# Side-chain swaps in an antibody Fv against a bacterial CoA-binding domain-containing protein

Target sequence, possibly one domain of the full protein: MDLIGHLDTPGLRIALVGATDDPGKFGAAIYRDLKRKGYRVYPVNPRRATVDGDPTYAKLGDLPEKPDWVNLVVPPTIGLAVLRECLALGLQRVWLQPGAEDAAILGFLDAHGFAYVARRCIMVESRAQ

Starting Fv sequence: VH: QVQLQHSGGGLEQPGGSLRISCAASGFTFEFVQFSWVRQAPGKGLQWVSTITDDEGRTHYADSVRGRFTVSRDTSKNMVYLQMNSLRVEDTALYYCVKGEYGLEFWGQGTLVTVSS VL: DIQMTQSPATLSVSPGETVTLSCRASQSIAGILAWYRHKAGQAPMILVSGASDLASGAPARFSGSGYGTEFTLTITSLQSEDFAVYYCLQGLTVPITFGQGTKVEVK

In silico complex, binder last:
Amino acid sequence: MDLIGHLDTPGLRIALVGATDDPGKFGAAIYRDLKRKGYRVYPVNPRRATVDGDPTYAKLGDLPEKPDWVNLVVPPTIGLAVLRECLALGLQRVWLQPGAEDAAILGFLDAHGFAYVARRCIMVESRAQ
Amino acid sequence: QVQLQHSGGGLEQPGGSLRISCAASGFTFEFVQFSWVRQAPGKGLQWVSTITDDEGRTHYADSVRGRFTVSRDTSKNMVYLQMNSLRVEDTALYYCVKGEYGLEFWGQGTLVTVSS
Amino acid sequence: DIQMTQSPATLSVSPGETVTLSCRASQSIAGILAWYRHKAGQAPMILVSGASDLASGAPARFSGSGYGTEFTLTITSLQSEDFAVYYCLQGLTVPITFGQGTKVEVK
């Protein structure tokens, strides 16, 4: 499945793991950017109650609906634990922001048949819906 | 209160070495990315290097790659820039900057002068 | 590498005027654009991040806009401390790059 080719899907649901309000963090920029573009974005961060005024979810299992894919904007060590959760939940479409990948991440994705994007920024690839 | 306190600037000869330092306080040090930015006399701002908040991954401008090394010491809340094989064009006011993409908070800078 | 081009190079204006500064990126940087005011003898001060988000502590007379490749900074009712050099910066990819600066000077 080509995630980039599906960015114009109406009402696309994206779980953003690493969403935050910390100024200067990409997780904050990406969350606000995707919201402004009209995507349904679920902020996932176990250490925050809210992001940009919206209630957060501590983990992917807490989401109110299955996302179309999961965006990772966390370091690879944290990302690997998230990918194990993705596998257990049947969430096998993943977008890795630049810097979220390493050999272990990519090896895991390939070994378990994930559809994924790596080394591409969703803010650059996406457009307002 | 975020504070970035500089030290270690001064005068060096071409080919010499100098280490400049930035002491950080008022935030959780280990989760923060730092950059060095410099301004040569009469010139604009130039990014020099970045060290990330994880494992200390580093990035350098082409003009300093192989000569400068950025590092951090979490136990002391310090960021360092080791400058080797200095050149006259390295003369600048050097800023320690906190931030991932926006370069949010700047120290006051330390002057490095490279001349014969 | 992403080139950042600012215009105009110099702007001569009077206090109280409204001014608009431009910054263009050589390729899309989404909204990852910051603006700085740099007064001689002081550290640069961030004014805007994320193209349009007013930085904490920045005066309300500053506003930014733009997305992709074209960005502007607007200063309403220009104050004496606003006569300075202004830089835009893209922080999306390394090497991180600044524009060459716009000098705002008193007429």
């Amino acid at each position: 499945m080509d995630l980039i080719g599906h960015l114009d899907t109406p009402g696309l649901r994206i779980a953003l793991v690493g969403a935050t309000d910390d100024p200067g963090k990409f997780g904050a920029a990406i969350y606000r950017d995707l919201k402004r573009k009209g995507y349904r974005v679920y902020p996932v961060n176990p250490r925050r109650a809210t992001v940009d005024g919206d209630p957060t979810y501590a983990k992917l299992g807490d989401l109110p609906e299955k996302p179309d894919w999961v965006n990772l904007v966390v370091p690879p060590t944290i990302g690997l634990a998230v990918l194990r959760e993705c596998l257990a939940l049947g969430l096998q479409r993943v977008w890795l922001q630049p810097g979220a990948e390493d050999a272990a991440i990519l090896g895991f994705l390939d070994a378990h048949g994930f559809a994924y994007v790596a080394r591409r920024c969703i803010m650059v690839e996406s457009r307002a819906q | 209160q975020v504070q970035l306190q500089h030290s270690g600037g001064g005068l060096e000869q071409p080919g010499g070495s100098l280490r400049i330092s930035c002491a950080a306080s008022g935030f959780t040090f280990e989760f923060v990315q730092f950059s060095w930015v410099r301004q040569a006399p009469g010139k604009g701002l130039q990014w020099v290097s970045t060290i990330t908040d994880d494992e200390g991954r580093t990035h350098y401008a082409d003009s300093v790659r192989g000569r400068f090394t950025v590092s951090r010491d979490t136990s002391k809340n310090m960021v360092y820039l080791q400058m080797n094989s200095l050149r006259v064009e390295d003369t600048a006011l050097y800023y320690c900057v906190k931030g991932e993409y926006g370069l949010e908070f700047w120290g006051q800078g330390t002057l490095v002068t490279v001349s014969s | 590498d992403i080139q950042m081009t600012q215009s105009p190079a110099t702007l001569s204006v009077s206090p109280g005027e409204t001014v608009t500064l431009s910054c263009r990126a050589s390729q899309s940087i989404a909204g990852i654009l910051a603006w700085y005011r740099h007064k001689a003898g002081q550290a640069p001060m961030i004014l805007v991040s994320g193209a349009s988000d007013l930085a904490s502590g920045a005066p309300a007379r500053f506003s930014g806009s733009g997305y992709g490749t074209e960005f502007t900074l607007t200063i309403t009712s220009l104050q004496s401390e606003d006569f300075a050099v202004y830089y835009c910066l893209q922080g999306l990819t390394v090497p991180i790059t600044f524009g060459q600066g716009t000098k705002v000077e008193v007429k």

The site combined a target loop (Pro23, Gly24, Lys25), the helical residues just after it (Phe26, Ala29, Asp33, Lys37) and a hydrophobic patch (Cys121, Met123, Val124), with Pro76 and Gly99 also belonging to it. Binder residues are marked HC for heavy chain or LC for light chain, numbered sequentially along each chain rather than by an antibody scheme. All structures and binding outcomes here came from prediction, and none from measurement.

In the starting model, HC Glu100, Tyr101 and Glu104 of CDR-H3 lay along the target's Pro23 to Ala29 stretch, while HC Asp53 formed a salt bridge with target Lys25. LC Ala30, Ile32 and Leu92 together covered target Phe26, Cys121 and Met123. LC Asp53 paired with target Arg32 and Arg36, and the framework residue LC Tyr67 hydrogen-bonded to target Asp33, Lys37 and the Met123 backbone.

Each step was built on, and compared with, the best design so far, called the template.

## Step 1: HC F31L + D53S + E100K

HC F31L + D53S + E100K ranked far lower than the starting template. All three original residues had engaged target Lys25: HC Phe31 in CDR-H1 by a backbone hydrogen bond, HC Asp53 in CDR-H2 by a salt bridge, and HC Glu100 in CDR-H3 by packing.

The variant docked differently, with HC Leu31 against target Glu85, HC Ser53 bonded to target Asp62, and HC Lys100 on target Leu89. Removing two acids and adding a base near a lysine plausibly made the original site less attractive, although no single swap could be blamed.

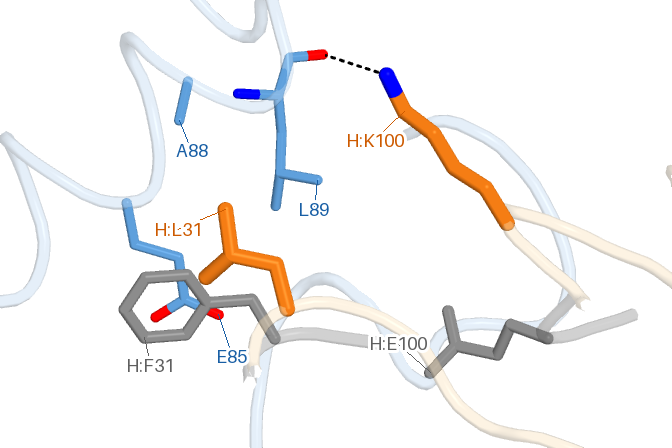
HC E100K and F31L are shown near target Glu85, Ala88 and Leu89, with the old binder laid onto the new pose, old side chains in gray, new ones in orange and target residues in blue. Dashes in these pictures mark polar contacts in a single prediction; the text goes by what most predictions agree on, which may be fewer bonds.

## Step 2: HC Y101K + LC S28G + G91L

With HC Y101K + LC S28G + G91L, the design was much less likely to bind, by the model. HC Tyr101 had rested on target Gly24, Lys25, Phe26 and Ala29, sharing a backbone hydrogen bond with Gly24. LC Ser28 in CDR-L1 had only grazed target Val124, as LC Gly91 in CDR-L3 had grazed target Phe26.

No reliable docking emerged for the variant. A positive charge beside target Lys25 and added bulk at LC 91 were both possible causes.

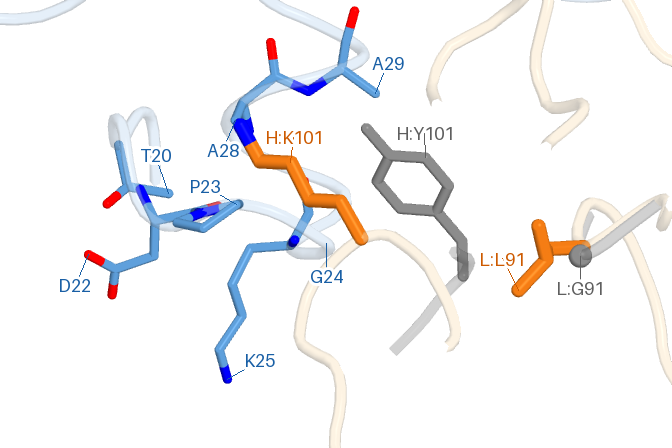
HC Y101K and LC G91L are shown with target Thr20, Asp22 to Lys25, Ala28 and Ala29, the variant laid onto the earlier pose.

## Step 3: HC G102S + LC A30L + L92F

HC G102S + LC A30L + L92F underperformed heavily in silico. In the template, HC Gly102 of CDR-H3 skimmed target Gly24, LC Ala30 of CDR-L1 sat against target Met123, and LC Leu92 of CDR-L3 met target Cys121.

The model could not place the variant with confidence. Every swap added volume, so crowding was a reasonable guess: a hydrophobic patch rewards larger nonpolar side chains only if there is room for them.

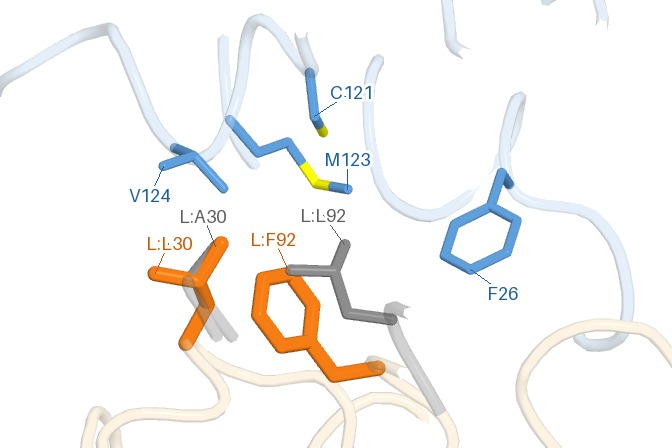
LC L92F and A30L are shown with target Phe26, Cys121, Met123 and Val124.

## Step 4: HC G102F + LC A30V + D53R

The modelled interface deteriorated sharply with HC G102F + LC A30V + D53R. The first two swaps enlarged the small residues facing target Gly24 and Met123. The third, in CDR-L2, put an arginine where LC Asp53 had formed salt bridges with target Arg32 and Arg36.

The docking became too uncertain to read new contacts. Charge repulsion was one likely contributor, but it could not be separated from the added bulk.

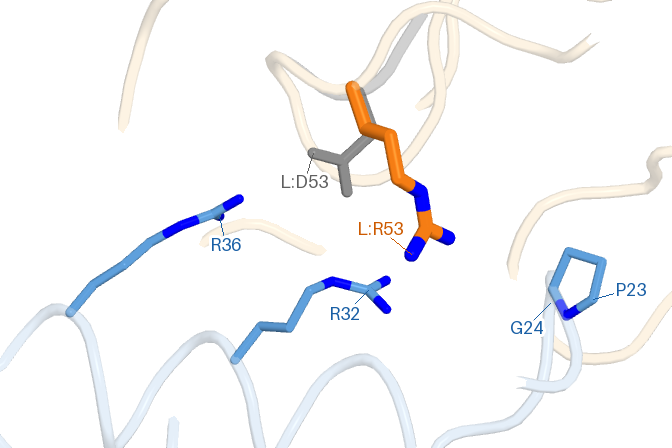
LC D53R is shown with target Pro23, Gly24, Arg32 and Arg36, the variant laid onto the earlier pose.

## Step 5: HC F31D

HC F31D ranked higher and became the template. The backbone hydrogen bond from HC Phe31 to target Lys25 gave way to a glancing contact from HC Asp31, and HC Glu104 stopped packing against target Pro23.

These contacts did not explain the gain. An acid may have suited the lysine's surroundings better than an aromatic ring, since charges attract even without a direct salt bridge.

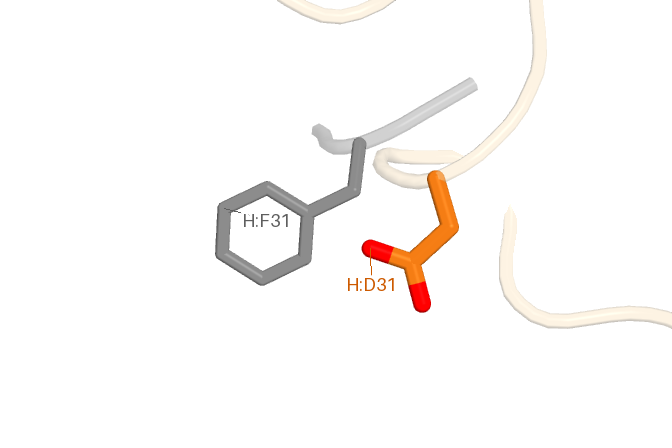
HC F31D is shown, with no target residue close enough to draw.

## Step 6: LC G91I

LC G91I was expected to reduce affinity greatly. Like the glycine, LC Ile91 made only marginal contact with target Phe26. Meanwhile LC Leu92 settled against target Val124, and LC Tyr67 lost its packing on target Asp33.

The larger side chain thus added little direct contact. It may have disturbed CDR-L3, as glycine allows tight spacing and backbone angles that a branched residue cannot easily match.

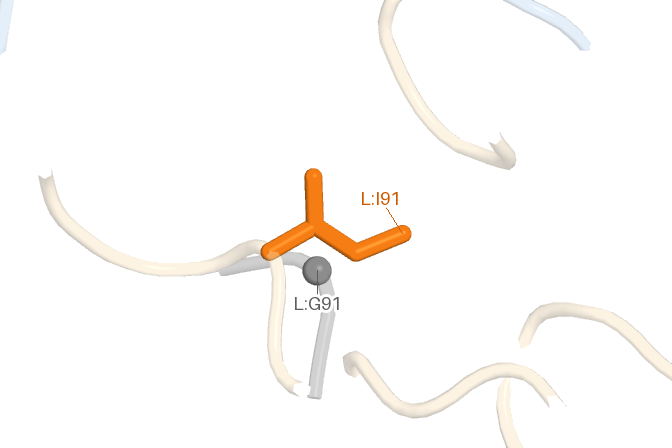
LC G91I is shown, with no target residue near enough to include.

## Step 7: LC L92W

LC L92W made binding far less likely, by the model. LC Leu92 had lightly touched target Phe26, Cys121, Met123 and Val124, whereas the tryptophan variant had no dependable docked position.

Light contact evidently did not guarantee spare room. The rigid indole was probably too large, which would also fit the result with phenylalanine in step 3.

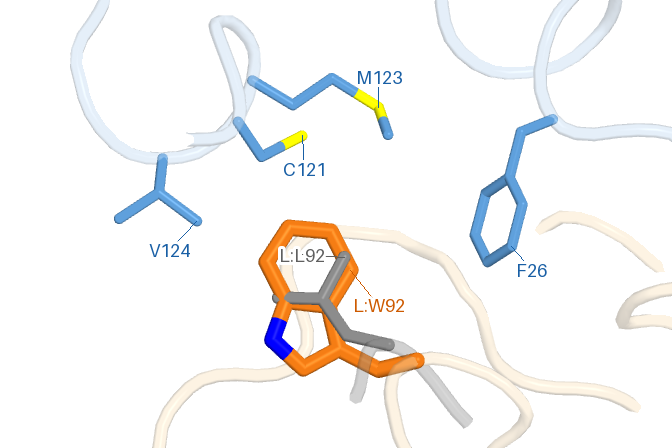
LC L92W is shown with target Phe26, Cys121, Met123 and Val124.

## Step 8: HC E100F

HC E100F left the ranking about level, and the template was kept. HC Glu100 had packed against target Lys25 and Phe26 and hydrogen-bonded to the Phe26 backbone. HC Phe100 retained only the packing on Phe26, and HC Tyr101 lost its packing on target Ala29.

Contact between aromatic rings may have offset the lost polar interaction. On this template, the position did not require an acid.

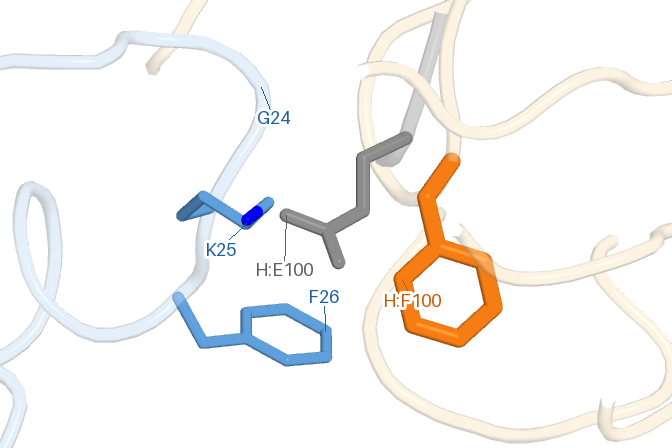
HC E100F is shown with target Gly24, Lys25 and Phe26.

## Step 9: LC S28L

LC S28L performed about the same in silico and was not carried forward. LC Ser28 had just brushed target Val124, while the leucine packed against it.

The pairing was chemically sensible, but a contact at the rim of the interface may have buried too little surface to matter.

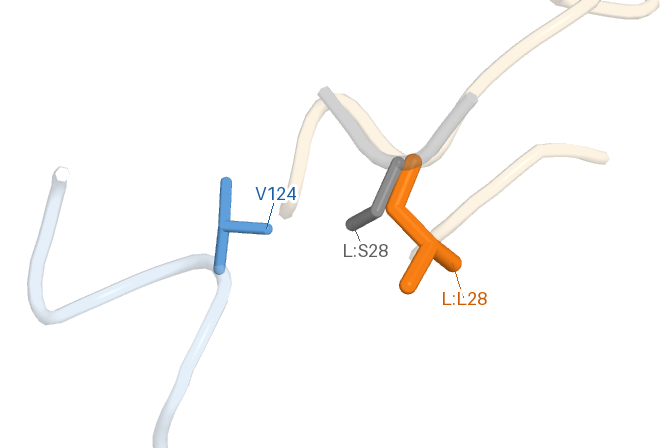
LC S28L is shown with target Val124.

## Step 10: HC F29S + Q33M + Y101G

HC F29S + Q33M + Y101G ranked far below the template. Neither CDR-H1 position, 29 or 33, made a lasting target contact before or after. HC Gly101 kept only a faint touch on target Phe26, in place of the tyrosine's packing on Gly24, Lys25, Phe26 and Ala29. HC Arg57 newly packed against target Gly99.

Loss of the tyrosine was the most visible change, but the other swaps could have harmed the antibody's own loop structure.

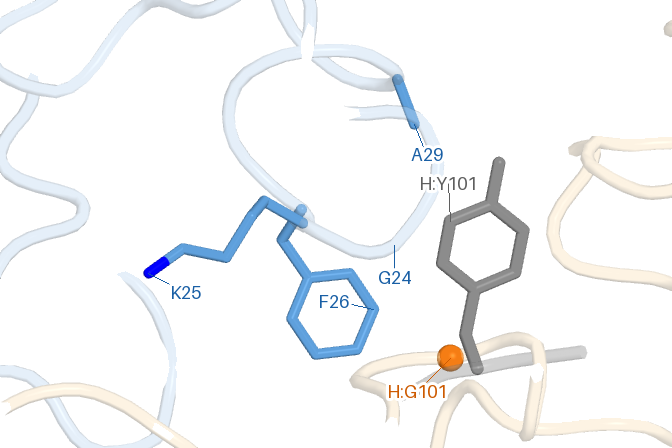
HC Y101G is shown with target Gly24, Lys25, Phe26 and Ala29.

## Step 11: HC Y101N

With HC Y101N, the modelled interface deteriorated. HC Asn101 hydrogen-bonded to the backbone of target Pro23, formed a backbone-to-backbone bond with Gly24, and packed on Gly24 and Lys25. It no longer packed on target Phe26 or Ala29, although HC Glu55 gained contact with target Pro76.

Hydrogen bonds apparently did not repay the lost nonpolar packing, perhaps because polar groups must give up bonds to water to form them.

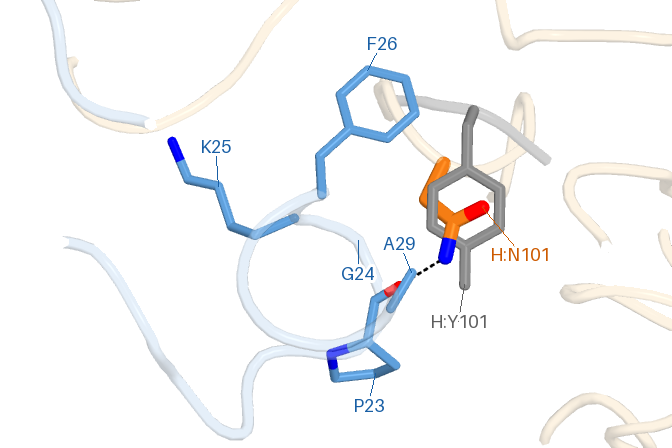
HC Y101N is shown with target Pro23, Gly24, Lys25, Phe26 and Ala29.

## Step 12: LC L92V

LC L92V underperformed the template in silico. The leucine's light contacts across target Phe26, Cys121, Met123 and Val124 narrowed to packing by LC Val92 on Cys121. HC Glu104 gained packing on target Gly24, and LC Ala30 on target Val124.

Valine may have been too short to span the patch. Together with the aromatic variants, this suggested a narrow size preference centred on leucine.

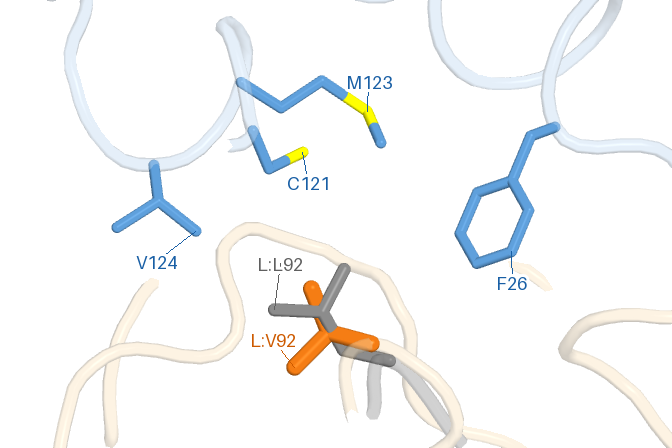
LC L92V is shown with target Phe26, Cys121, Met123 and Val124.

## Step 13: LC G91N

LC G91N was expected to reduce affinity. LC Asn91 still only skimmed target Phe26. Elsewhere, HC Glu100 gained a salt bridge with target Lys25, and LC Ala30 and Leu92 packed on target Val124.

Those additions did not account for a decline. Since both polar and nonpolar replacements fared worse, glycine's small size or backbone freedom probably mattered here.

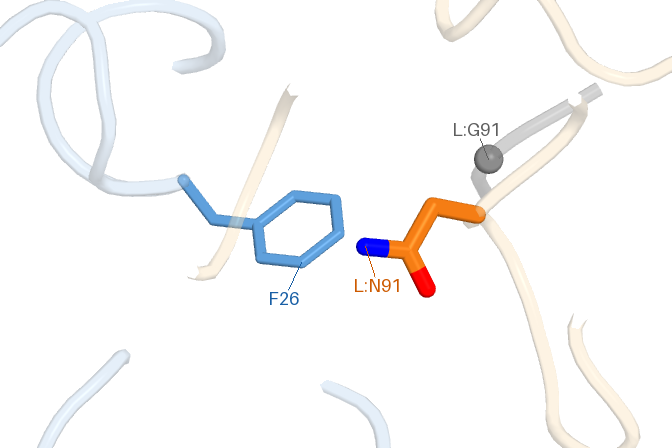
LC G91N is shown with target Phe26.

## Step 14: HC D53E + Y101T + E104D

HC D53E + Y101T + E104D outperformed the template in silico and replaced it. HC Glu53 preserved the salt bridge with target Lys25. HC Thr101 gave up the tyrosine's packing on target Ala29 but kept that on Gly24, Lys25 and Phe26, and it bonded to the Gly24 backbone through both its own backbone and its side chain. HC Asp104 lost the glutamate's slight contact with target Gly24, while HC Glu100 gained a salt bridge with target Lys25.

Threonine offers a hydroxyl and a methyl group, so it may have combined backbone recognition with the Phe26 packing that asparagine lacked. Its contribution was not isolated, however.

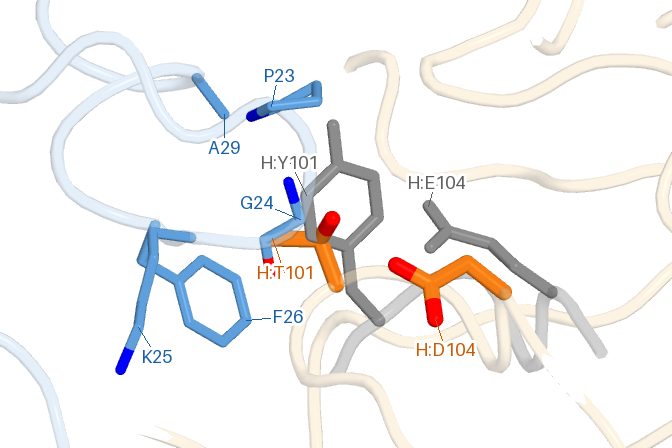
HC Y101T and E104D are shown with target Pro23, Gly24, Lys25, Phe26 and Ala29.

## Step 15: HC E53D

HC E53D ranked about even with the template, which stayed in place. Both acids formed the salt bridge with target Lys25, whose flexible side chain could presumably accommodate either length.

This reversal suggested that the gain in step 14 came from HC Y101T, HC E104D or the pair.

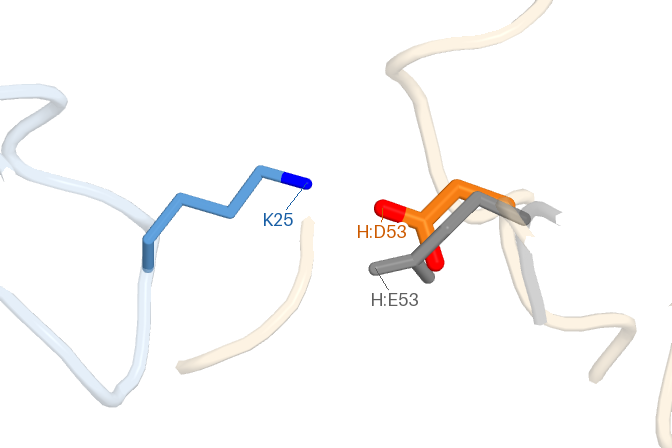
HC E53D is shown with target Lys25.

## The best design and what the target wanted

The best design carried HC F31D + D53E + Y101T + E104D, from steps 5 and 14. It ranked far higher than the start, and its interface was predicted with confidence.

Its sequence: VH: QVQLQHSGGGLEQPGGSLRISCAASGFTFEDVQFSWVRQAPGKGLQWVSTITEDEGRTHYADSVRGRFTVSRDTSKNMVYLQMNSLRVEDTALYYCVKGETGLDFWGQGTLVTVSS VL: DIQMTQSPATLSVSPGETVTLSCRASQSIAGILAWYRHKAGQAPMILVSGASDLASGAPARFSGSGYGTEFTLTITSLQSEDFAVYYCLQGLTVPITFGQGTKVEVK

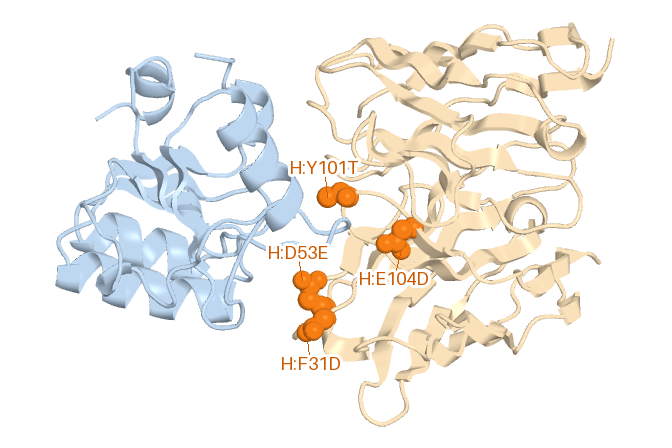
The whole final complex is shown with the target in pale blue, the binder in pale orange and side chains that differ from the start as orange spheres.

The predictions favored an acidic setting for target Lys25. HC Glu53 and Glu100 formed salt bridges with it, and HC Asp31 added a backbone hydrogen bond. Either acid served at HC 53, and phenylalanine was tolerated at HC 100 on an earlier template. At HC 101, the favored residues packed across target Gly24, Lys25 and Phe26, with threonine also bonding to the Gly24 backbone. HC Arg57 contributed a hydrogen bond to the backbone of target Gly99.

On the light chain, the models favored glycine at LC 91 and leucine at LC 92, beside target Phe26 and Cys121. LC Ala30 and Ile32 covered target Met123, and LC Tyr67 bonded to target Asp33, Lys37 and the Met123 backbone, though none of these three was varied alone.

The predictions argued against adding a side chain at LC 91, enlarging or shortening LC 92, and giving up the packing between HC 101 and target Phe26. With less certainty, because they appeared only in combined swaps, they also disfavored extra bulk at HC 102 or LC 30 and positive charges facing target Lys25, Arg32 or Arg36.